Side chains at the interface of a minibinder and an M48 peptidase

A phenylalanine on a loop of the target offers an aromatic ring at a site otherwise rich in aspartate and glutamate. The target is a peptidase M48 domain-containing protein from Oxalobacteraceae, and its partner is a helical minibinder of 77 residues.

Target sequence: MRRYSFALILLAYAGAAAALTQAEVMAGAERLYRERMQELQARHQLDADPAFHQRVQRIARPLIAQAVHDYPESAGWQWEVHTAPEDDESAYAMAGGKLMVSRAYVHKLLLTDAELAMLLAHEICHAVLRHNLQEYEEAMRLEPAWRERPFAELQDAVDSDSALMRKLAPLGMRQEAEADREGLKLAWRVGWPAPLLARYFQKLVRSSHAPNFEQFAHPAPAQRWRAAQDLAAALDAAGR

Starting binder: SEADEARIERILPDFPLSREGQRVLRRYRRASRRLARRLSAETGEPVDALDDEIRRGVGLRAFLRAFLRRVFAEARQ

Predicted structure:
Amino acid sequence: MRRYSFALILLAYAGAAAALTQAEVMAGAERLYRERMQELQARHQLDADPAFHQRVQRIARPLIAQAVHDYPESAGWQWEVHTAPEDDESAYAMAGGKLMVSRAYVHKLLLTDAELAMLLAHEICHAVLRHNLQEYEEAMRLEPAWRERPFAELQDAVDSDSALMRKLAPLGMRQEAEADREGLKLAWRVGWPAPLLARYFQKLVRSSHAPNFEQFAHPAPAQRWRAAQDLAAALDAAGR
Amino acid sequence: SEADEARIERILPDFPLSREGQRVLRRYRRASRRLARRLSAETGEPVDALDDEIRRGVGLRAFLRAFLRRVFAEARQ
């Protein structure tokens, strides 16, 4: 059996299509984040409530430090935290550590600092676990034609193409569960009491009527809360 | 249908808080911004002013309601 025949098979596989990189995903996220920041700035809405912005930064900063410790590749990221006033914005962390938090979104949920920490930790884990890259890789695995199209088209499609979103829903469900678990552990390592972190999910059960359509498959809010309570109990039992 | 409308009205207040709602919010903002840019190129008006006018014509809640109607209609097929 020839060794170079085996190597040629591996090289052919590796050269079948250019792989999407985390750097490319982060560049795409940076472009969208800058565009949104410019829109908000033009309306005098970017970080327009200094007390709220300071609250978000105060809670996010230790979580980011812990995330950098736990995921050293994220140390080179340009972490940013900005706020928007209205409910046409949500709470998220894009690839590369680009955080946006709606004041109206947080106030609608009446989040305590611990619950806000849980929300932010969940979102930070999407970034450091590279969930956006995983989603694009899965899309290209399921529909290989995406490898030959501009990345910006795929980036748009995962948010707008119902058929693609349906195919990605099983991955999305697993990523949400992972972000819940890893986010709760992240915030707990920072020093937040695990039972207080779990209360975030209780508020989601009380306020969420989000549909679980085929294309939006995600864990039921009650299931997320039960999982968070179980993890919180386990962390308490293990001690700090 | 009436069942769909009742379900949509129950869902709509909390829909933006979901991960899927976040994706639809981005879609809405991008669509509005794209149209505003095209109109700005034609008219010379500032993009932000045109975007605000578009969003007043098709408000966020009206957009979300129409989106949910389409999703429910697709689920019946």
């Amino acid at each position: 059996m020839r060794r170079y025949s085996f190597a040629l098979i591996l090289l052919a596989y590796a050269g079948a299509a250019a792989a999407l990189t985390q750097a490319e995903v982060m560049a795409g996220a940076e472009r969208l984040y800058r565009e949104r920041m410019q829109e908000l700035q033009a309306r005098h809405q970017l970080d327009a409530d200094p007390a709220f912005h300071q609250r978000v930064q105060r809670i996010a900063r230790p979580l980011i430090a812990q995330a950098v410790h736990d995921y050293p590749e994220s140390a080179g990221w340009q972490w940013e935290v900005h706020t928007a006033p209205e409910d046409d914005e949500s709470a998220y962390a894009m690839a590369g550590g680009k955080l946006m938090v709606s004041r109206a979104y947080v106030h609608k949920l009446l989040l305590t600092d611990a619950e806000l920490a849980m929300l932010l930790a969940h979102e930070i884990c999407h970034a450091v676990l590279r969930h956006n890259l995983q989603e694009y890789e899965e899309a290209m695995r399921l529909e290989p034609a995406w490898r030959e199209r501009p990345f910006a088209e795929l980036q748009d499609a995962v948010d707008s193409d119902s058929a693609l979103m349906r195919k990605l829903a099983p991955l999305g469900m697993r990523q949400e569960a992972e972000a819940d678990r890893e986010g709760l552990k992240l915030a707990w390592r920072v020093g937040w009491p695990a039972p207080l972190l779990a209360r975030y999910f209780q508020k989601l059960v009380r306020s969420s009527h989000a549909p679980n359509f085929e294309q939006f498959a995600h864990p039921a809010p009650a299931q997320r809360w039960r999982a968070a309570q179980d993890l919180a109990a386990a962390l308490d039992a293990a001690g700090r | 249908s009436e069942a769909d409308e009742a379900r949509i009205e129950r869902i709509l207040p909390d829909f933006p808080l979901s991960r899927e709602g976040q994706r639809v919010l981005r879609r809405y903002r991008r669509a509005s911004r794209r149209l505003a840019r095209r109109l700005s190129a034609e008219t010379g008006e500032p993009v932000d002013a045109l975007d605000d006018e578009i969003r007043r014509g098709v408000g966020l809640r009206a957009f979300l309601r129409a989106f949910l109607r389409r999703v429910f209609a697709e689920a019946r097929q």

All structures are models, and the effects on binding are computed estimates that no experiment has tested. Each round makes one change to the parent, the best binder so far.

Problem 1. What follows from changing arginine 19 to glutamate in the binder's second helix?

Solution. The change is predicted to weaken binding. Arg19 lies against target His126 and Glu176, forming a salt bridge with the latter, whereas the variant cannot be placed reliably. Reversing the charge probably turns attraction into repulsion. The starting design remains the parent.

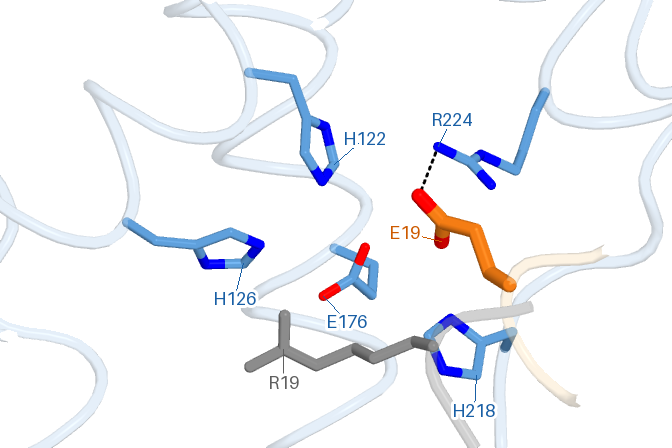
Arginine 19 (gray) to glutamate (orange), with target residues including His126 and Glu176 in blue. Only one of the repeated predictions is pictured each time, with dashes for its possible hydrogen bonds; the discussion ignores those that don't recur across predictions.

Problem 2. How does the binder respond to changing leucine 60 to histidine in its fourth helix?

Solution. Predicted affinity decreases, so leucine stays. Leu60 only grazes target Asp87 and Asp88, and the variant's position on the target is uncertain. Such light contact does not explain the loss.

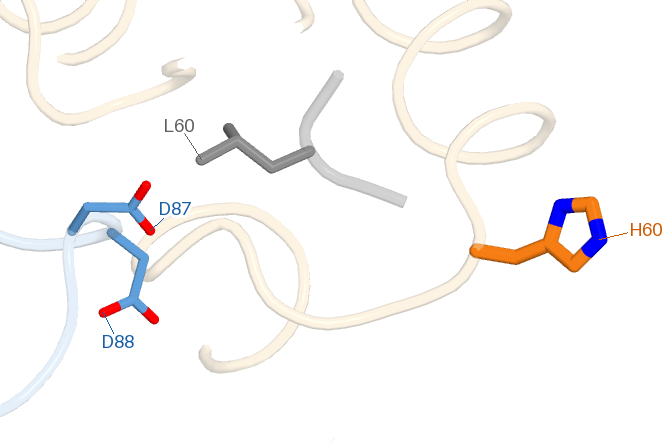
Leucine 60 to histidine, overlaid on the parent's pose, with target Asp87 and Asp88.

Problem 3. What happens on changing glutamine 22 to histidine in the second helix?

Solution. This is predicted to impair binding and is dropped. Gln22 rests against target Ser90 and hydrogen bonds to the backbone of Ala91. The variant has no dependable bound model, perhaps because a rigid ring cannot reproduce the reach of glutamine's flexible amide.

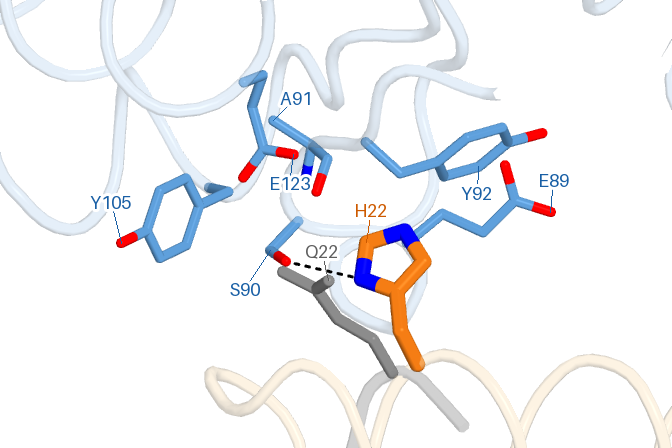
Glutamine 22 to histidine, with target Ser90, Ala91 and their neighbours.

Problem 4. In the loop before the second helix, what is the effect of serine 18 to leucine?

Solution. Leucine is predicted to destabilize the complex, and serine is kept. Ser18 has no persistent target contact and the variant no clear placement, so contacts leave the cause open. The loop may need a small or polar residue.

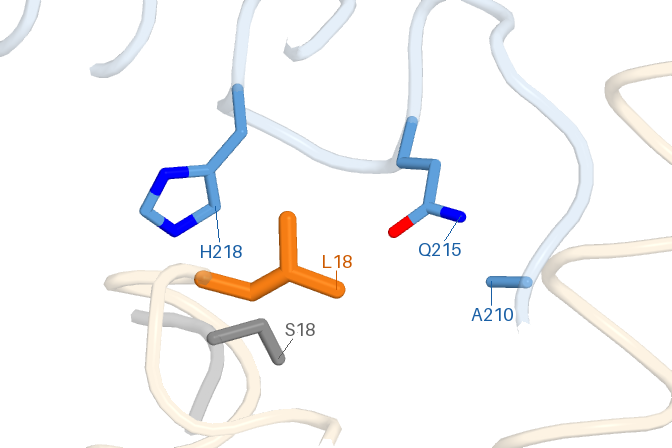
Serine 18 to leucine, with target Ala210, Gln215 and His218.

Problem 5. How does glutamine 22 to phenylalanine compare with the parent?

Solution. Predicted affinity decreases, and Gln22 remains. Phenylalanine's side chain cannot replace the hydrogen bond to the target's Ala91 backbone, and no convincing complex emerges. As with histidine, a ring seems poorly suited to this polar stretch.

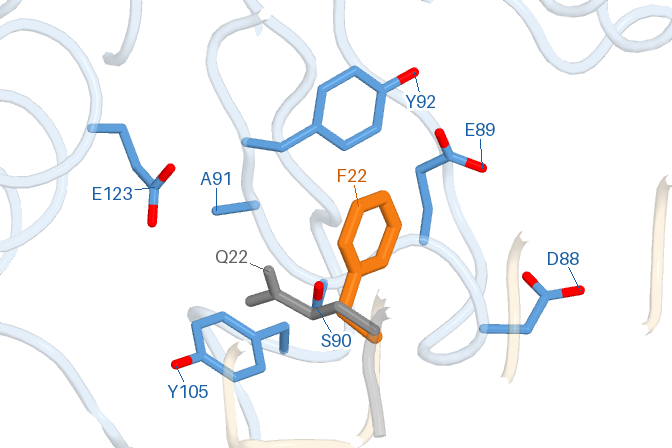
Glutamine 22 to phenylalanine, with target residues including Ser90, Ala91 and Tyr92.

Problem 6. What does changing leucine 17 to valine do in the first helix?

Solution. It is predicted to weaken binding. Leu17 nestles against target Tyr105 and Leu109, while the variant's docking is unresolved. Valine is also hydrophobic, but may be too short to reach this patch and is less favourable in helices. The parent stands.

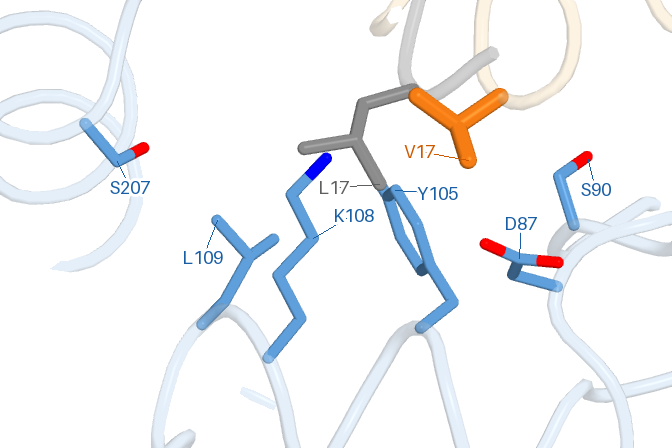
Leucine 17 to valine, with target residues including Tyr105 and Leu109.

Problem 7. What follows from changing arginine 27 to tyrosine in the second helix?

Solution. The modelled interface improves greatly. Arg27 contacts target Ser160, whereas Tyr27 lies across Asp156, Asp159 and Ser160. Binder Val24 also gains packing against target Met165, Arg26 against Tyr92, and Arg29 against Glu89. Binder Arg26 gives up its salt bridge to Asp159, and Arg55 no longer sits close to the like charge of target Arg36.

The broad ring probably seats the helix better, even though the nearby acids might seem to call for arginine. This variant becomes the parent.

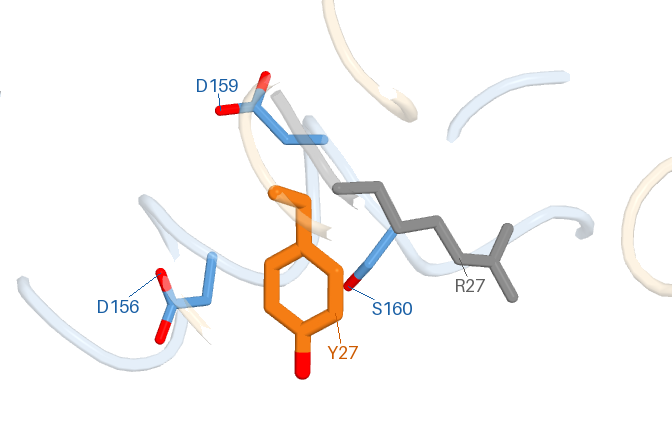
Arginine 27 to tyrosine, with target Asp156, Asp159 and Ser160.

Problem 8. In the fourth helix, what is the effect of phenylalanine 72 to tyrosine?

Solution. Predicted affinity is essentially unchanged. Phe72 rests on target Phe213 and Gln215, while Tyr72 only brushes those residues and Glu214. The hydroxyl appears tolerated without adding anything, so phenylalanine stays.

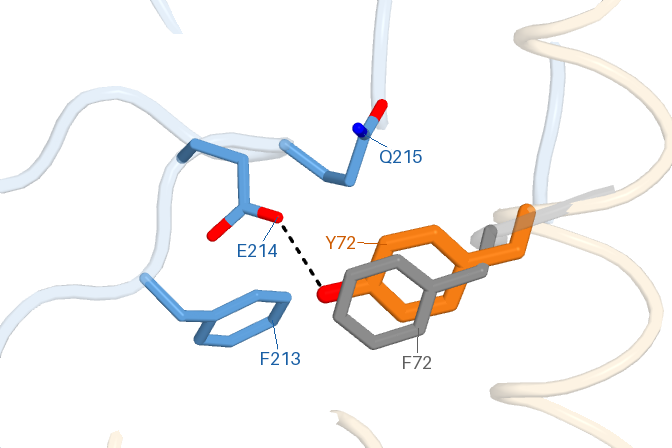
Phenylalanine 72 to tyrosine, with target Phe213, Glu214 and Gln215.

Problem 9. How does phenylalanine 72 to glutamine fare?

Solution. The modelled interface deteriorates, and the change is dropped. Packing against target Phe213 and Gln215 dwindles to a light touch on Phe213. Binder Phe15 loses contact with target Phe216, and Arg19 loses its hydrogen bond to Gln175 and its packing against Glu176, although binder Leu17 gains contact with Lys108. Since tyrosine is tolerated, an aromatic ring here probably helps steady the wider interface.

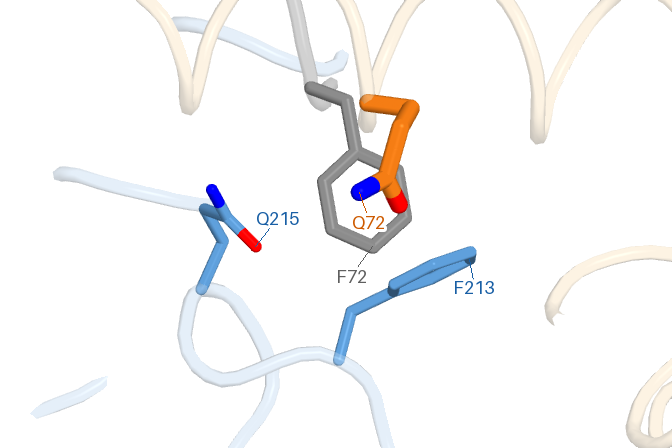
Phenylalanine 72 to glutamine, with target Phe213 and Gln215.

Problem 10. With Tyr27 in the parent, what does glutamine 22 to histidine do?

Solution. It is again predicted to impair binding. In this parent, Gln22 contacts target Glu89 and hydrogen bonds to the Ser90 side chain and the backbone of Asp88 and Ser90. His22 leans on Glu89 and Tyr92 without those bonds, and binder Arg29, Arg30 and Arg33 lose some packing. Ring contact seems a poor substitute for the amide's hydrogen bonds, and glutamine is kept.

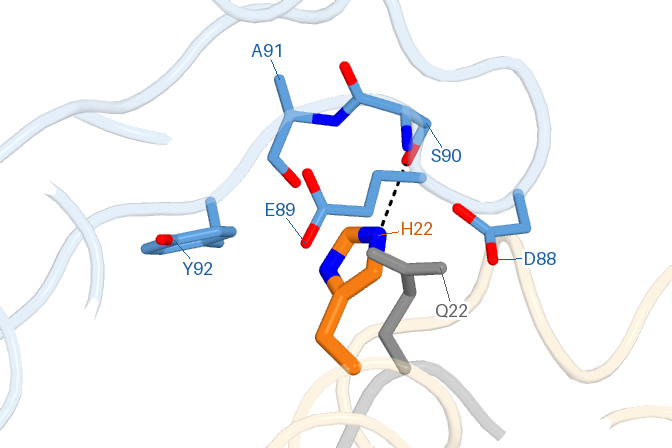
Glutamine 22 to histidine, with target Asp88 through Tyr92.

Problem 11. What happens on changing arginine 30 to tyrosine in the second helix?

Solution. Predicted affinity decreases, leaving the parent in place. Arg30 lies against target Leu32 and Asp159 and forms salt bridges with Asp156 and Asp159. Tyr30 merely skims target Glu35, and binder Arg34 loses its bridge to Asp156. The missing charge pairs are the likely cause.

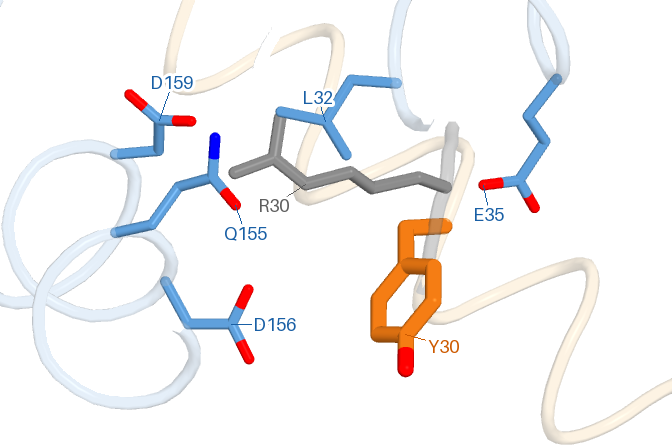
Arginine 30 to tyrosine, with target residues including Glu35, Asp156 and Asp159.

Problem 12. How does arginine 30 to lysine compare with the parent?

Solution. Lysine is predicted to weaken binding. It keeps the salt bridge to target Asp156 but loses Leu32 and Asp159. Binder Arg26 picks up Asp159 and trades target Tyr92 for Met94, while binder Arg37 loses its bridge to target Glu35. Charge alone seems insufficient: arginine, which stays, probably spans the aspartates better with its broad guanidinium group.

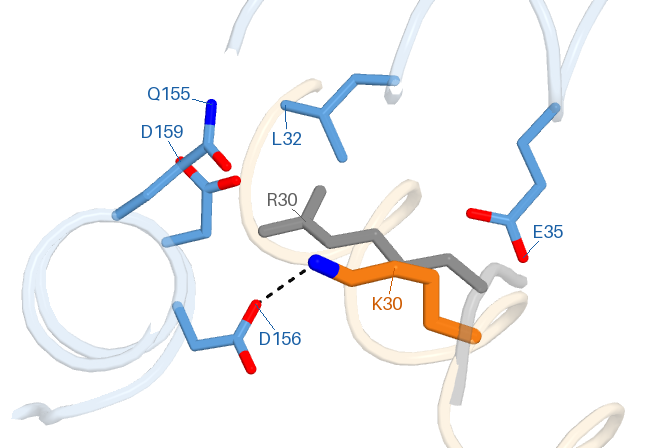
Arginine 30 to lysine, with target residues including Leu32, Asp156 and Asp159.

Problem 13. In the first helix, what follows from phenylalanine 15 to tyrosine?

Solution. The change is predicted to destabilize the complex and is set aside. Either ring meets target Phe216, so the local contact offers no explanation. Binder Glu20 loses packing against Phe216, and Arg30 against Asp159, suggesting that the hydroxyl shifts the fit.

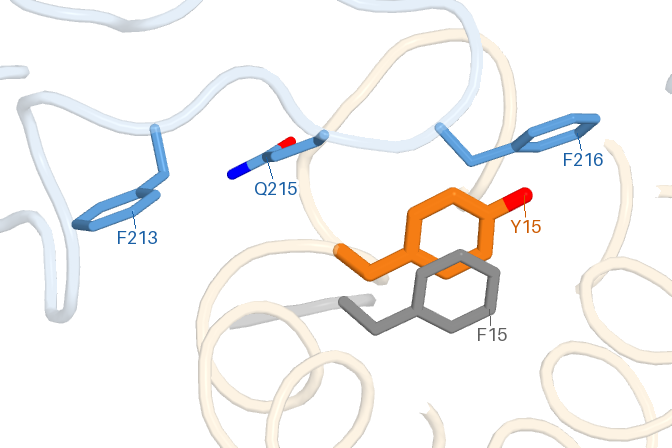
Phenylalanine 15 to tyrosine, with target Phe213, Gln215 and Phe216.

Problem 14. What does changing phenylalanine 67 to asparagine do in the fourth helix?

Solution. Predicted affinity decreases sharply. Phe67 sits against target Ser162, Met165 and Phe216, whereas the variant finds no reliable bound arrangement. A small polar amide probably cannot cover this largely hydrophobic patch. Phenylalanine is retained.

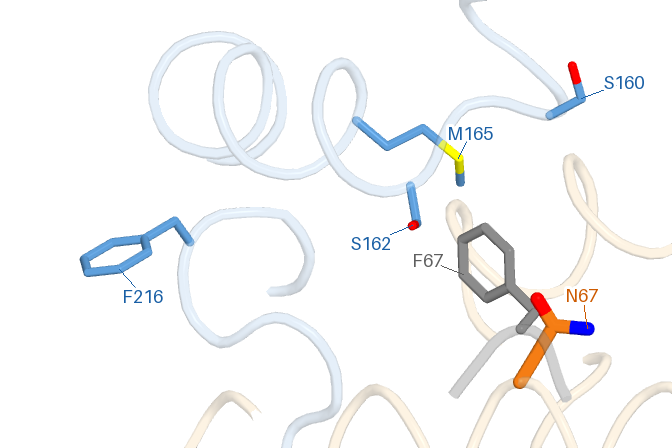
Phenylalanine 67 to asparagine, with target Ser160, Ser162, Met165 and Phe216.

Problem 15. What is the effect of aspartate 51 to valine in the third helix?

Solution. Valine is predicted to strengthen binding and is carried forward. Asp51 forms a salt bridge with target Arg43 but also lies near the like charge of target Glu39. Val51 makes only faint contact with either. Binder Arg33 gains a salt bridge to Glu39, and Arg30 a hydrogen bond to the target's Gln155 backbone. Relief of repulsion and these new contacts plausibly outweigh the lost bridge.

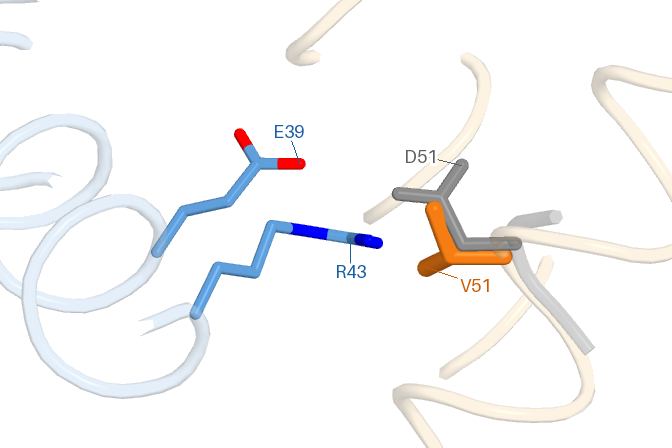
Aspartate 51 to valine, with target Glu39 and Arg43.

The best design combines arginine 27 to tyrosine with aspartate 51 to valine. Its interface is modelled with confidence, and its predicted binding is far better than that of the starting binder.

Final binder: SEADEARIERILPDFPLSREGQRVLRYYRRASRRLARRLSAETGEPVDALVDEIRRGVGLRAFLRAFLRRVFAEARQ

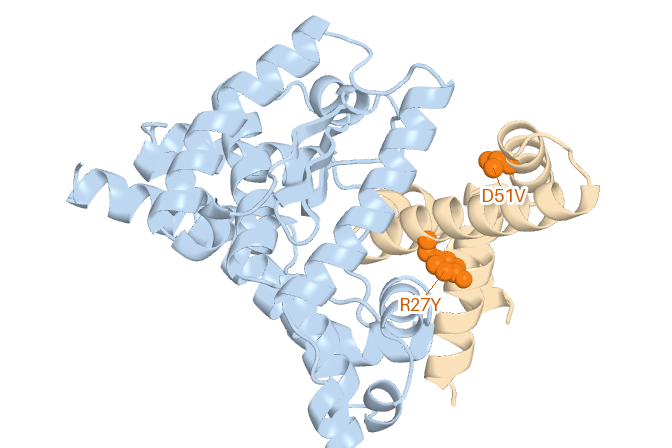
The final complex, with the target pale blue, the binder pale orange, and the changed side chains Tyr27 and Val51 as orange spheres.

Against this target, the predictions favor a binder whose second helix carries much of the polar interface: arginine at 19 for target Glu176, glutamine at 22 for the backbone around Ser90, and arginine at 30 for Asp156 and Asp159. Binder Arg23 and Arg29 add further salt bridges, though neither is varied here. At 27, a tyrosine lying along the target helix is preferred to another arginine.

The models also favor hydrophobic support from the binder's other helices: leucine at 17 against target Tyr105, phenylalanine at 15 and especially 67 near Phe216, and an aromatic ring at 72 against Phe213. Neutral valine suits 51 better than an acid beside target Glu39. In the binder, the predictions argue against reversing the charge at 19, placing rings at 22, using lysine or tyrosine at 30, putting amides at 67 or 72, and introducing leucine at 18 or histidine at 60.